# Fitting an antibody Fv to the surface of thioredoxin

The target was thioredoxin from Actinomycetes: MSNARDVTAETFDTEVLQSSKPVVVDFWADWCRPCLAFAPILDQLASDHSDKINLVKVDTEAEPQLAAKYGIMALPTLKVFVNGEVVNSLSGLRSKAALETELAGILS

The starting binder was an antibody Fv with heavy (HC) and light (LC) variable domains: VH: EVQLLESGGGLVQPGGSLRLSCAASGFTPNVYSDSWVRQAPGKGLEWVSAIFRRGGSTYYADSVKGRFTISRDNSKNTLYLQMNSLRDEDTAVYYCAKEYTYDGYFALGDWGQGTLVTVSS VL: DIQMTQSPSSLSASVGDRVTITCQASQDIYKFLNWYQQRPGKAPKLLIFEASKLHTGVPSRFSGSGSGTDFTFTISSLQPEDIATYYCQQLPGATLTFGQGTKLEIK

Here is the predicted structure of the unmutated complex.
């Protein structure tokens, strides 16, 4: 079960685009079993790096226009936002250690 | 222990309709989804449709989209499959199954005995 | 759509033999693969989930391994009650796809 805040089209600007911290956006869906397996990994990442990043999630079934806007072609997909711009896009299930390597630029 | 009992199968002409039911007894915590899986005579298993417990979204195999509708009545703990515009190739034993989470993974852990649908002139 | 290739389609073996069945996915499904047994005239039953974990009550002669695209199911010492058809099943997407099945017979 994910502890990340749910973000919708109505809250995306405030929670993601206007955030002062880097935001990791987890695009997921209920039918995506790898997405559900990824959630506790992402929760631990966000907890361990809470001074560096915010973690939010977007349900792509509830927010299809938002998923289309950011070109979500496969799930799970992480989009990393810094100062309102996408700076990284990671597709697929991976370990916390792999994430820490791939996101070292915002976690250090 | 969970027991699943399908009903509603039978003989029907092409173009006809049937509604299958799957009544569940027993306590079913952690059900992720409910599915219908069918098996034509002498053939393998074919997933047909699923309804997800969270959010109630539904998904269908391409072979049945637009003709079949899965639904669930939580107050009766019963899963349904409304089958319309039936074709000869829909002839099969139809199983209901419950998908559970197992330490963060997923499997169809409970199955009914199946109900036979025969589509024939 | 993810294609599953299960091999062999049928297999004949003697009691006590080691039996191996394989399942190959057309793309990475991590460990989201299950194995089911269907005895003649019966509903399928779960044997293995997460590629390698035995479901409660499943005898230890059954095992599974693999991740990614290549998966193996093994019966270490075949018993007469193991006459059945075995199916792999992938589940990372919205659809649940079964392999074509492997019909196991005793010589």
């Amino acid at each position: 079960m994910s502890n990340a805040r749910d973000v919708t089209a109505e809250t995306f600007d405030t929670e993601v685009l206007q955030s002062s911290k880097p935001v990791v956006v987890d695009f997921w869906a209920d039918w995506c079993r790898p997405c559900l397996a990824f959630a506790p990994i992402l929760d631990q990442l966000a907890s361990d790096h809470s001074d560096k990043i915010n973690l939010v999630k977007v349900d792509t079934e509830a927010e299809p226009q938002l998923a289309a806007k950011y070109g979500i072609m496969a799930l799970p997909t992480l989009k990393v936002f810094v100062n309102g711009e996408v700076v990284n896009s990671l597709s697929g299930l991976r370990s916390k250690a792999a994430l820490e390597t791939e996101l070292a630029g915002i976690l250090s | 222990e969970v027991q699943l009992l399908e009903s509603g199968g039978g003989l029907v002409q092409p173009g006809g309709s049937l509604r299958l039911s799957c009544a569940a007894s027993g306590f079913t915590p952690n059900v992720y989804s409910d599915s219908w899986v069918r098996q034509a005579p002498g053939k393998g298993l074919e997933w047909v449709s699923a309804i997800f417990r969270r959010g109630g979204s539904t998904y269908y195999a391409d072979s049945v989209k637009g003709r079949f509708t899965i639904s669930r009545d939580n107050s009766k703990n019963t899963l349904y499959l409304q089958m319309n515009s039936l074709r000869d190739e829909d002839t099969a034993v139809y199983y209901c199954a419950k998908e559970y989470t197992y330490d963060g993974y997923f499997a169809l852990g409970d199955w009914g005995q199946g109900t036979l649908v025969t589509v024939s002139s | 759509d993810i294609q599953m290739t299960q091999s062999p389609s049928s297999l004949s073996a003697s009691v006590g033999d080691r039996v191996t069945i394989t399942c190959q996915a057309s793309q990475d499904i991590y460990k989201f693969l299950n194995w089911y047994q269907q005895r003649p005239g019966k509903a399928p039953k779960l044997l293995i989930f997460e590629a390698s974990k035995l479901h409660t009550g499943v005898p230890s002669r059954f095992s599974g391994s693999g991740s990614g695209t290549d998966f193996t199911f093994t019966i270490s010492s075949l018993q007469p009650e193991d006459i059945a058809t075995y199916y792999c099943q992938q589940l990372p997407g919205a659809t649940l796809t079964f392999g074509q099945g492997t019909k196991l017979e005793i010589k």

The site centered on target D30, W31, R33 and P34, which placed charges beside nonpolar rings. In the starting model, HC E99 formed a salt bridge with target R33, HC R54 paired with target D30, and HC Y59 lay against target W31.

Numbering is sequential along each chain. All structures and binding effects here were computed rather than measured, so experiments might show something different.

## Around target W31, R33 and P34

The first variant combined F to Y at HC position 52, G to D at LC position 93 and A to M at LC position 94. HC F52 and LC A94 had rested against target W31, while the LC G93 backbone hydrogen-bonded to target R33. Predicted binding dropped sharply, and the starting design remained the running best. The variant could not be placed reliably on the target. Larger side chains may have crowded the site, but no single mutation could be blamed.

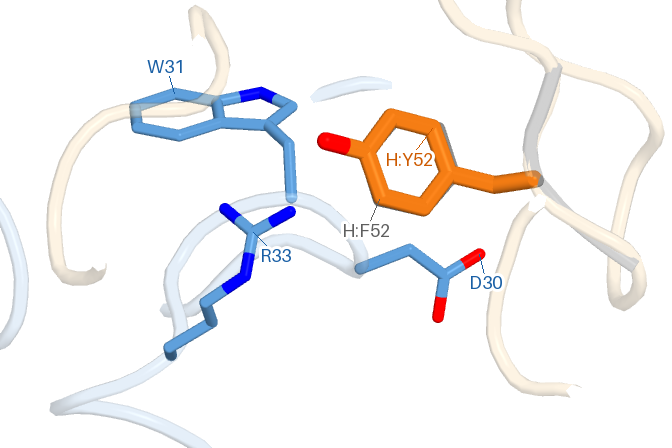
F to Y at HC position 52 is overlaid on the earlier pose, with the old side chain gray, the new one orange and target D30, W31 and R33 blue. The close-ups each come from a single predicted structure, whose polar contacts are dashed; the text goes by what most predictions agree on, which may be fewer bonds.

Next came L to I at LC position 91, where leucine met target R33 through packing and a backbone hydrogen bond. In the model, this variant performed like the running best and was not kept. Isoleucine preserved both contacts, as might be expected of a similar nonpolar side chain.

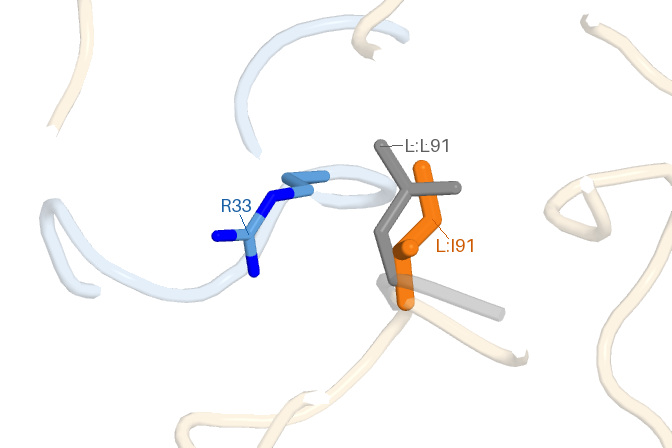
L to I at LC position 91 is shown beside target R33.

P to K at LC position 92 replaced a CDR-L3 proline that lay against target P34. According to the model, it likely enhanced binding, and the variant became the running best. Lysine still touched target P34, while LC L91 lost its backbone hydrogen bond to target R33. These contacts did not explain the gain, though removing proline's rigid ring may have let the loop settle differently.

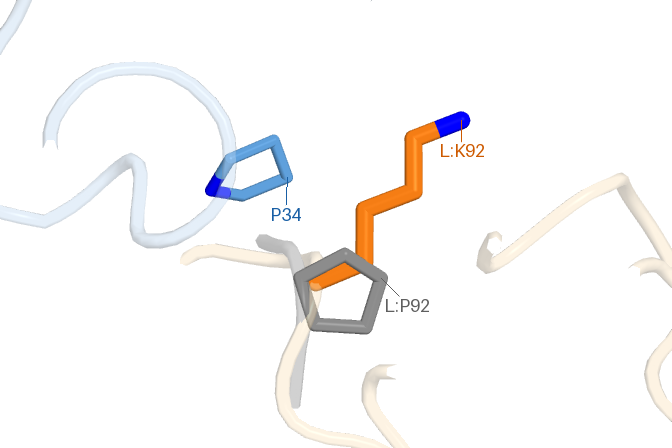
P to K at LC position 92 is shown with target P34.

## The rim and the light-chain loops

G to N at HC position 104 added a side chain where CDR-H3 had only grazed target A37. Carrying it, the binder was essentially unchanged in predicted binding, so glycine stayed. Asparagine brushed target A37 and P40, probably too lightly to matter.

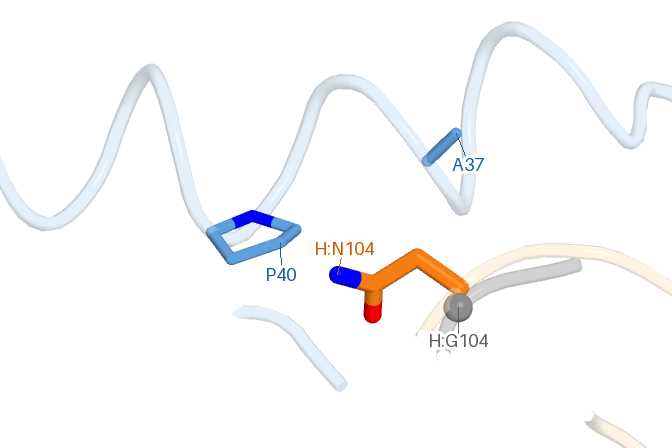
G to N at HC position 104 is shown near target A37 and P40.

K to T at LC position 53 altered a CDR-L2 residue with no lasting target contact. The prediction was a wash, and lysine was retained. Threonine also made no lasting contact, suggesting that this position lay outside the working interface.

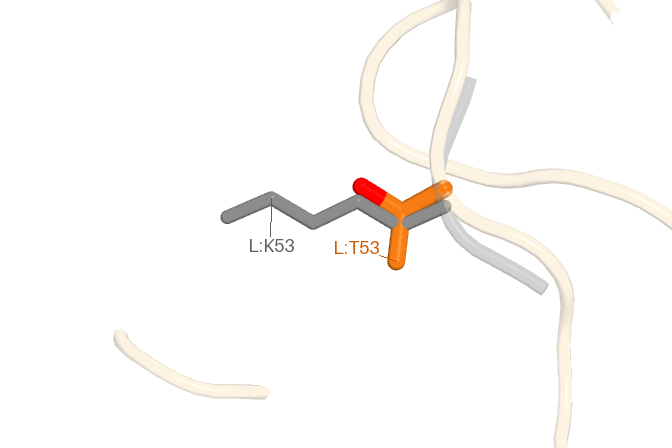
K to T at LC position 53 is shown with no target residue near enough to draw.

L to V at LC position 91 shortened a side chain resting against target R33. Predicted binding stayed level, and the running best stood. Valine maintained the contact, so the position appeared to accept several medium-sized aliphatic residues.

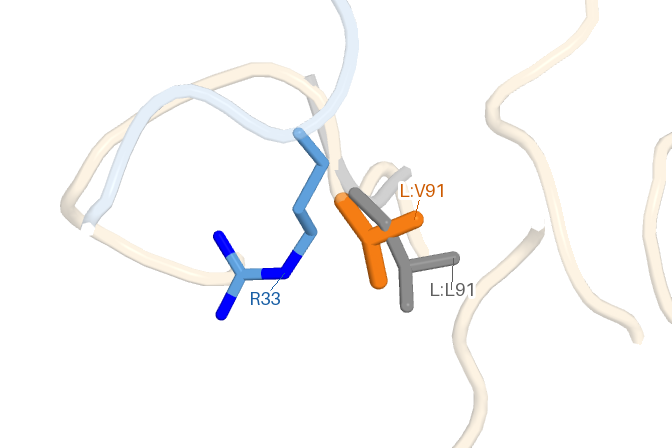
L to V at LC position 91 is shown beside target R33.

Another variant joined G to H at HC position 104, Y to D at LC position 30 and G to S at LC position 93. The HC glycine had skimmed target A37, and the LC glycine's backbone had bonded to target R33. LC Y30 had covered target P34 and L93 and hydrogen-bonded to the latter's backbone. The variant underperformed the running best in the model and was set aside.

HC H104 reached target P40 and LC S93 kept the backbone bond, but LC D30 lost steady contact with the target. Placing a short acid where a ring had covered a nonpolar patch was a plausible cause, although that mutation was not tested alone.

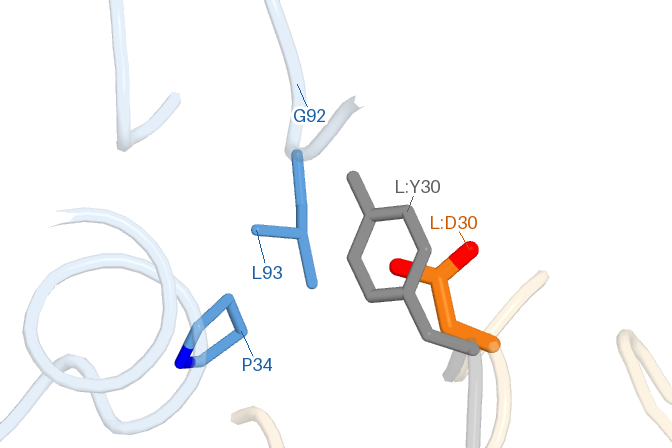
Y to D at LC position 30 is shown with target P34, G92 and L93.

L to T at LC position 96 changed another residue nestled against target R33. The model indicated little or no effect on binding, and leucine stayed. Threonine only grazed that arginine, but the LC L91 backbone bond to it returned and HC R54 met target M1, perhaps compensating.

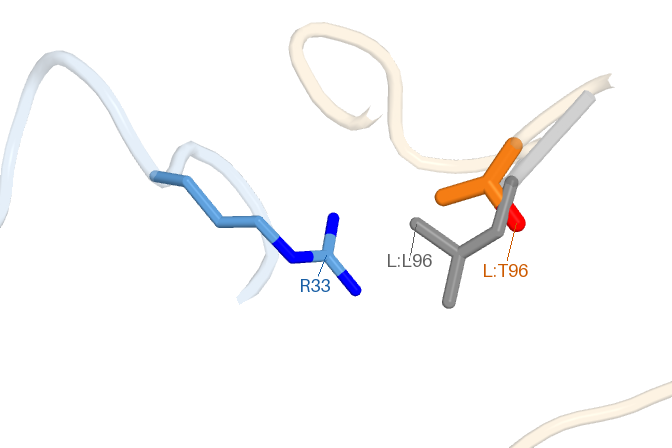
L to T at LC position 96 is shown beside target R33.

## The helix bearing target R33 and L36

F to I at HC position 106 replaced a ring that lay across target R33 and L36. With it, the binder was impaired in predicted binding, so phenylalanine was kept. Isoleucine held target R33 but not L36, while HC R54 and S57 gained contacts elsewhere. The lost contact was not necessarily the cause, since a side chain branching close to the backbone may simply have suited this loop poorly.

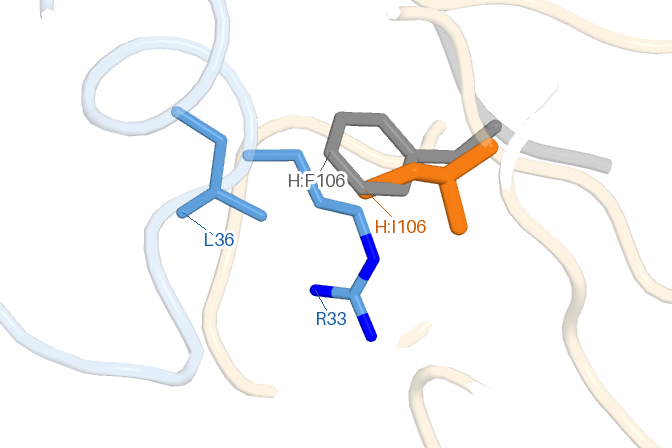
F to I at HC position 106 is shown with target R33 and L36.

Y to L at HC position 32 removed a CDR-H1 tyrosine that touched target R33 and L36 and hydrogen-bonded to the backbone of target D30. This was a predicted improvement and was carried forward. Leucine retained only the contact with target L36, and LC G93 lost its bond to target R33, but HC S57 and Y59 gained hydrogen bonds to target D30. The smaller residue may have allowed CDR-H2 to seat better.

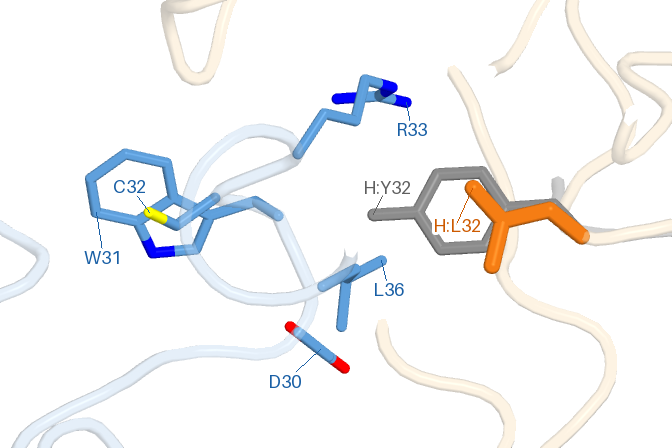
Y to L at HC position 32 is shown among target D30, W31, C32, R33 and L36.

## CDR-H2 and the surrounding loops

S to R at HC position 57 came with L to M at HC position 108 and L to V at LC position 91. HC S57 had hydrogen-bonded to target D30, HC L108 had made no lasting contact, and LC L91 had leaned on target R33. Predicted binding rose, and all three mutations entered the running best.

HC R57 formed salt bridges with target D30 and D59 and lay against target E61, which HC Y59 now also touched. HC M108 stayed off the target, and LC V91 still met target R33. The long, positive arginine reaching an acidic cluster was the likeliest contributor, especially as the valine had earlier been neutral, but this variant did not isolate it.

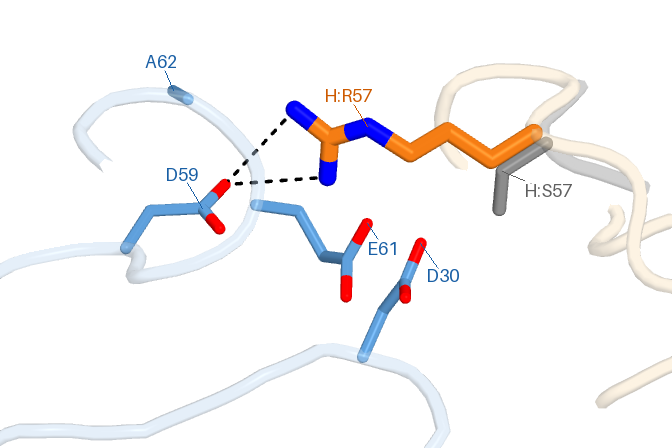
S to R at HC position 57 is shown with target D30, D59, E61 and A62.

The next variant carried L to F at HC position 32, F to L at HC position 52 and Y to H at LC position 30. The old residues had contacted, respectively, target R33 and L36, target D30 and W31, and target P34 and L93. It fell short of the running best in the model and was dropped.

HC F32 kept its partners, but HC L52 lost target W31, and LC H30 lost both target P34 and the backbone bond to target L93. Reduced coverage of the target's rings may have been costly, though the effects could not be separated.

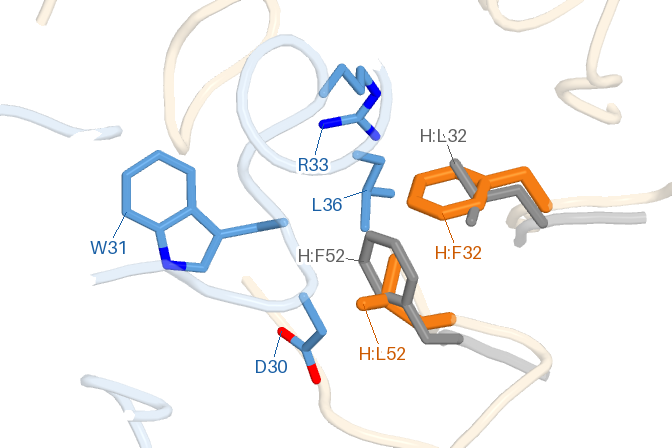
L to F at HC position 32 and F to L at HC position 52 are shown with target D30, W31, R33 and L36.

F to Y at HC position 52 was then combined with R to S at HC position 57 and V to F at LC position 91. HC F52 had touched target D30 and W31, HC R57 the acidic cluster, and LC V91 target R33. By the model's account, binding was likely much diminished, and the running best stood.

HC Y52 added packing and a hydrogen bond with target R33, which LC F91 scarcely reached. HC S57 offered only a hydrogen bond to target D30 in place of the salt bridges. Lost charge pairing and awkward bulk may both have contributed.

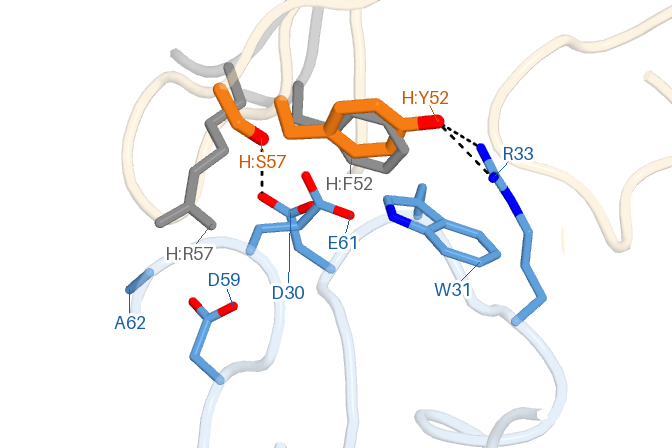
F to Y at HC position 52 and R to S at HC position 57 are shown with target D30, W31, R33, D59, E61 and A62.

R to Y at HC position 57 accompanied V to A at LC position 91 and K to T at LC position 92. The old residues had engaged the target's acidic cluster, R33 and P34, respectively. Carrying these mutations, the binder was weaker in predicted binding and was not kept. HC Y57 touched target E61 without salt bridges, LC A91 only brushed target R33, and LC T92 still met target P34. Losing positive charge was a plausible cost, as was the thinner packing.

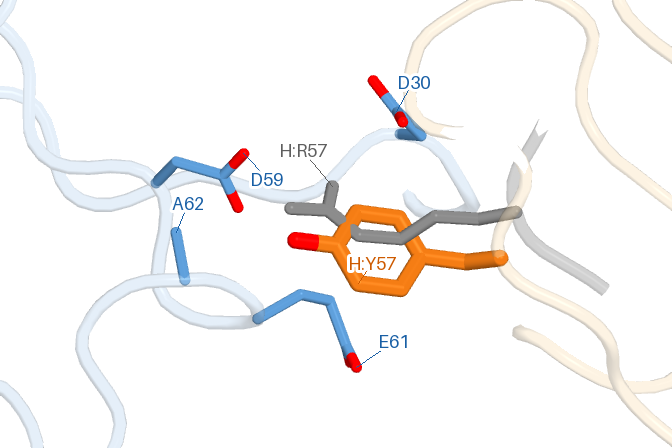
R to Y at HC position 57 is shown with target D30, D59, E61 and A62.

A to D at LC position 94 changed the small residue tucked against target W31. This was a predicted setback, so alanine stayed. Aspartate hardly touched the ring, and HC R57 switched its salt bridging from target D30 and D59 to target E61. A carboxylate was probably a poor neighbor for a largely nonpolar ring on an already acidic surface.

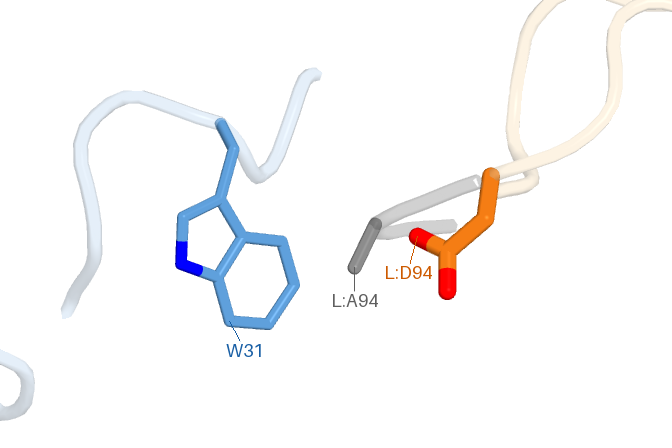
A to D at LC position 94 is shown beside target W31.

R to K at HC position 57 exchanged the residue bridging target D30 and D59 for another base. Predicted binding dropped, and arginine was retained. Lysine made only glancing contact with target D30, D59 and E61, and HC Y59 lost its packing against target D30 and E61. Charge alone seemed insufficient: arginine's broad guanidinium group can engage neighboring acids more readily than lysine's single amine.

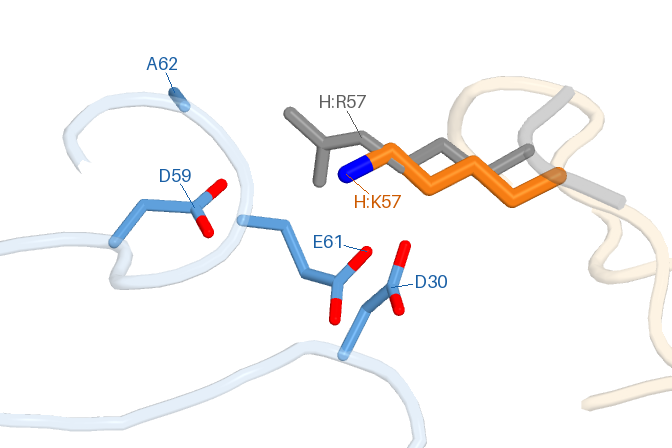
R to K at HC position 57 is shown with target D30, D59, E61 and A62.

F to G at HC position 106 removed the CDR-H3 side chain lying across target R33 and L36. In the model, the variant performed like the running best, which stayed in place. Glycine merely skimmed target R33, so the contacts did not explain the tolerance. The ring appeared dispensable, and isoleucine's earlier penalty more likely reflected its shape than missing packing.

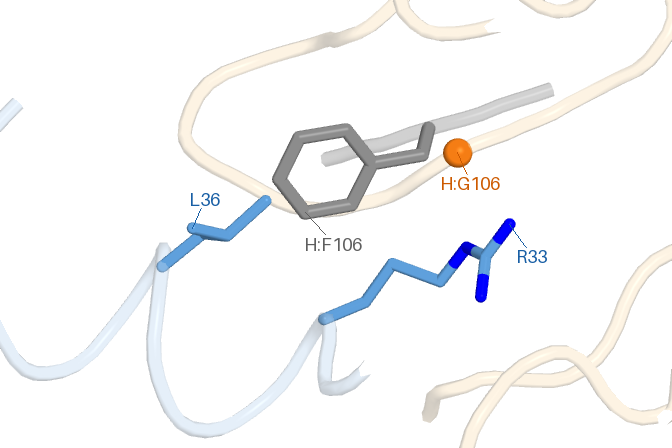
F to G at HC position 106 is shown with target R33 and L36.

## The interface as a whole

The overall best design carried Y to L at position 32, S to R at position 57 and L to M at position 108 in the HC, with L to V at position 91 and P to K at position 92 in the LC. Its predicted binding was far better than that of the starting design, and its interface was modelled with confidence.

Its sequence was: VH: EVQLLESGGGLVQPGGSLRLSCAASGFTPNVLSDSWVRQAPGKGLEWVSAIFRRGGRTYYADSVKGRFTISRDNSKNTLYLQMNSLRDEDTAVYYCAKEYTYDGYFAMGDWGQGTLVTVSS VL: DIQMTQSPSSLSASVGDRVTITCQASQDIYKFLNWYQQRPGKAPKLLIFEASKLHTGVPSRFSGSGSGTDFTFTISSLQPEDIATYYCQQVKGATLTFGQGTKLEIK

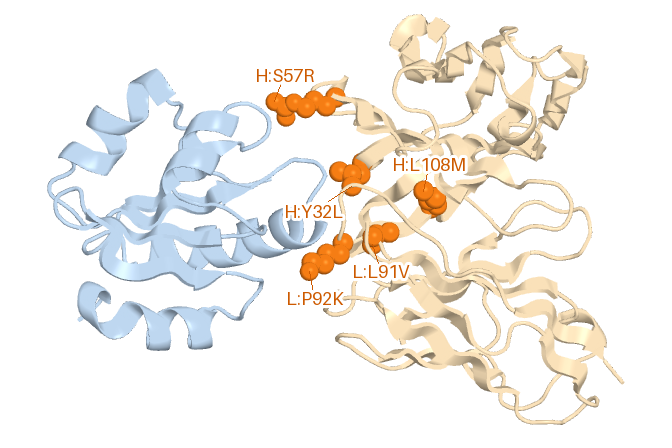
The whole final complex is shown with the target pale blue, the binder pale orange and the side chains that differ from the start as orange spheres.

The predictions favored arginine at HC position 57, facing target D30 and D59, with leucine at HC position 32 against the target helix and lysine over proline at LC position 92. The best design surrounded target W31 with aromatic HC F52 and Y59 and small, nonpolar LC A94. It covered target P34 and L93 with aromatic LC Y30 and F32, and paired target R33 with acidic HC E99, although HC Y59, HC E99 and LC F32 were never varied. Leucine, isoleucine and valine served about equally at LC position 91.

The predictions disfavored lysine at HC position 57, aspartate at LC position 94 and isoleucine at HC position 106. Replacing HC F52 or LC Y30 also looked risky, though that evidence came only from combined mutations.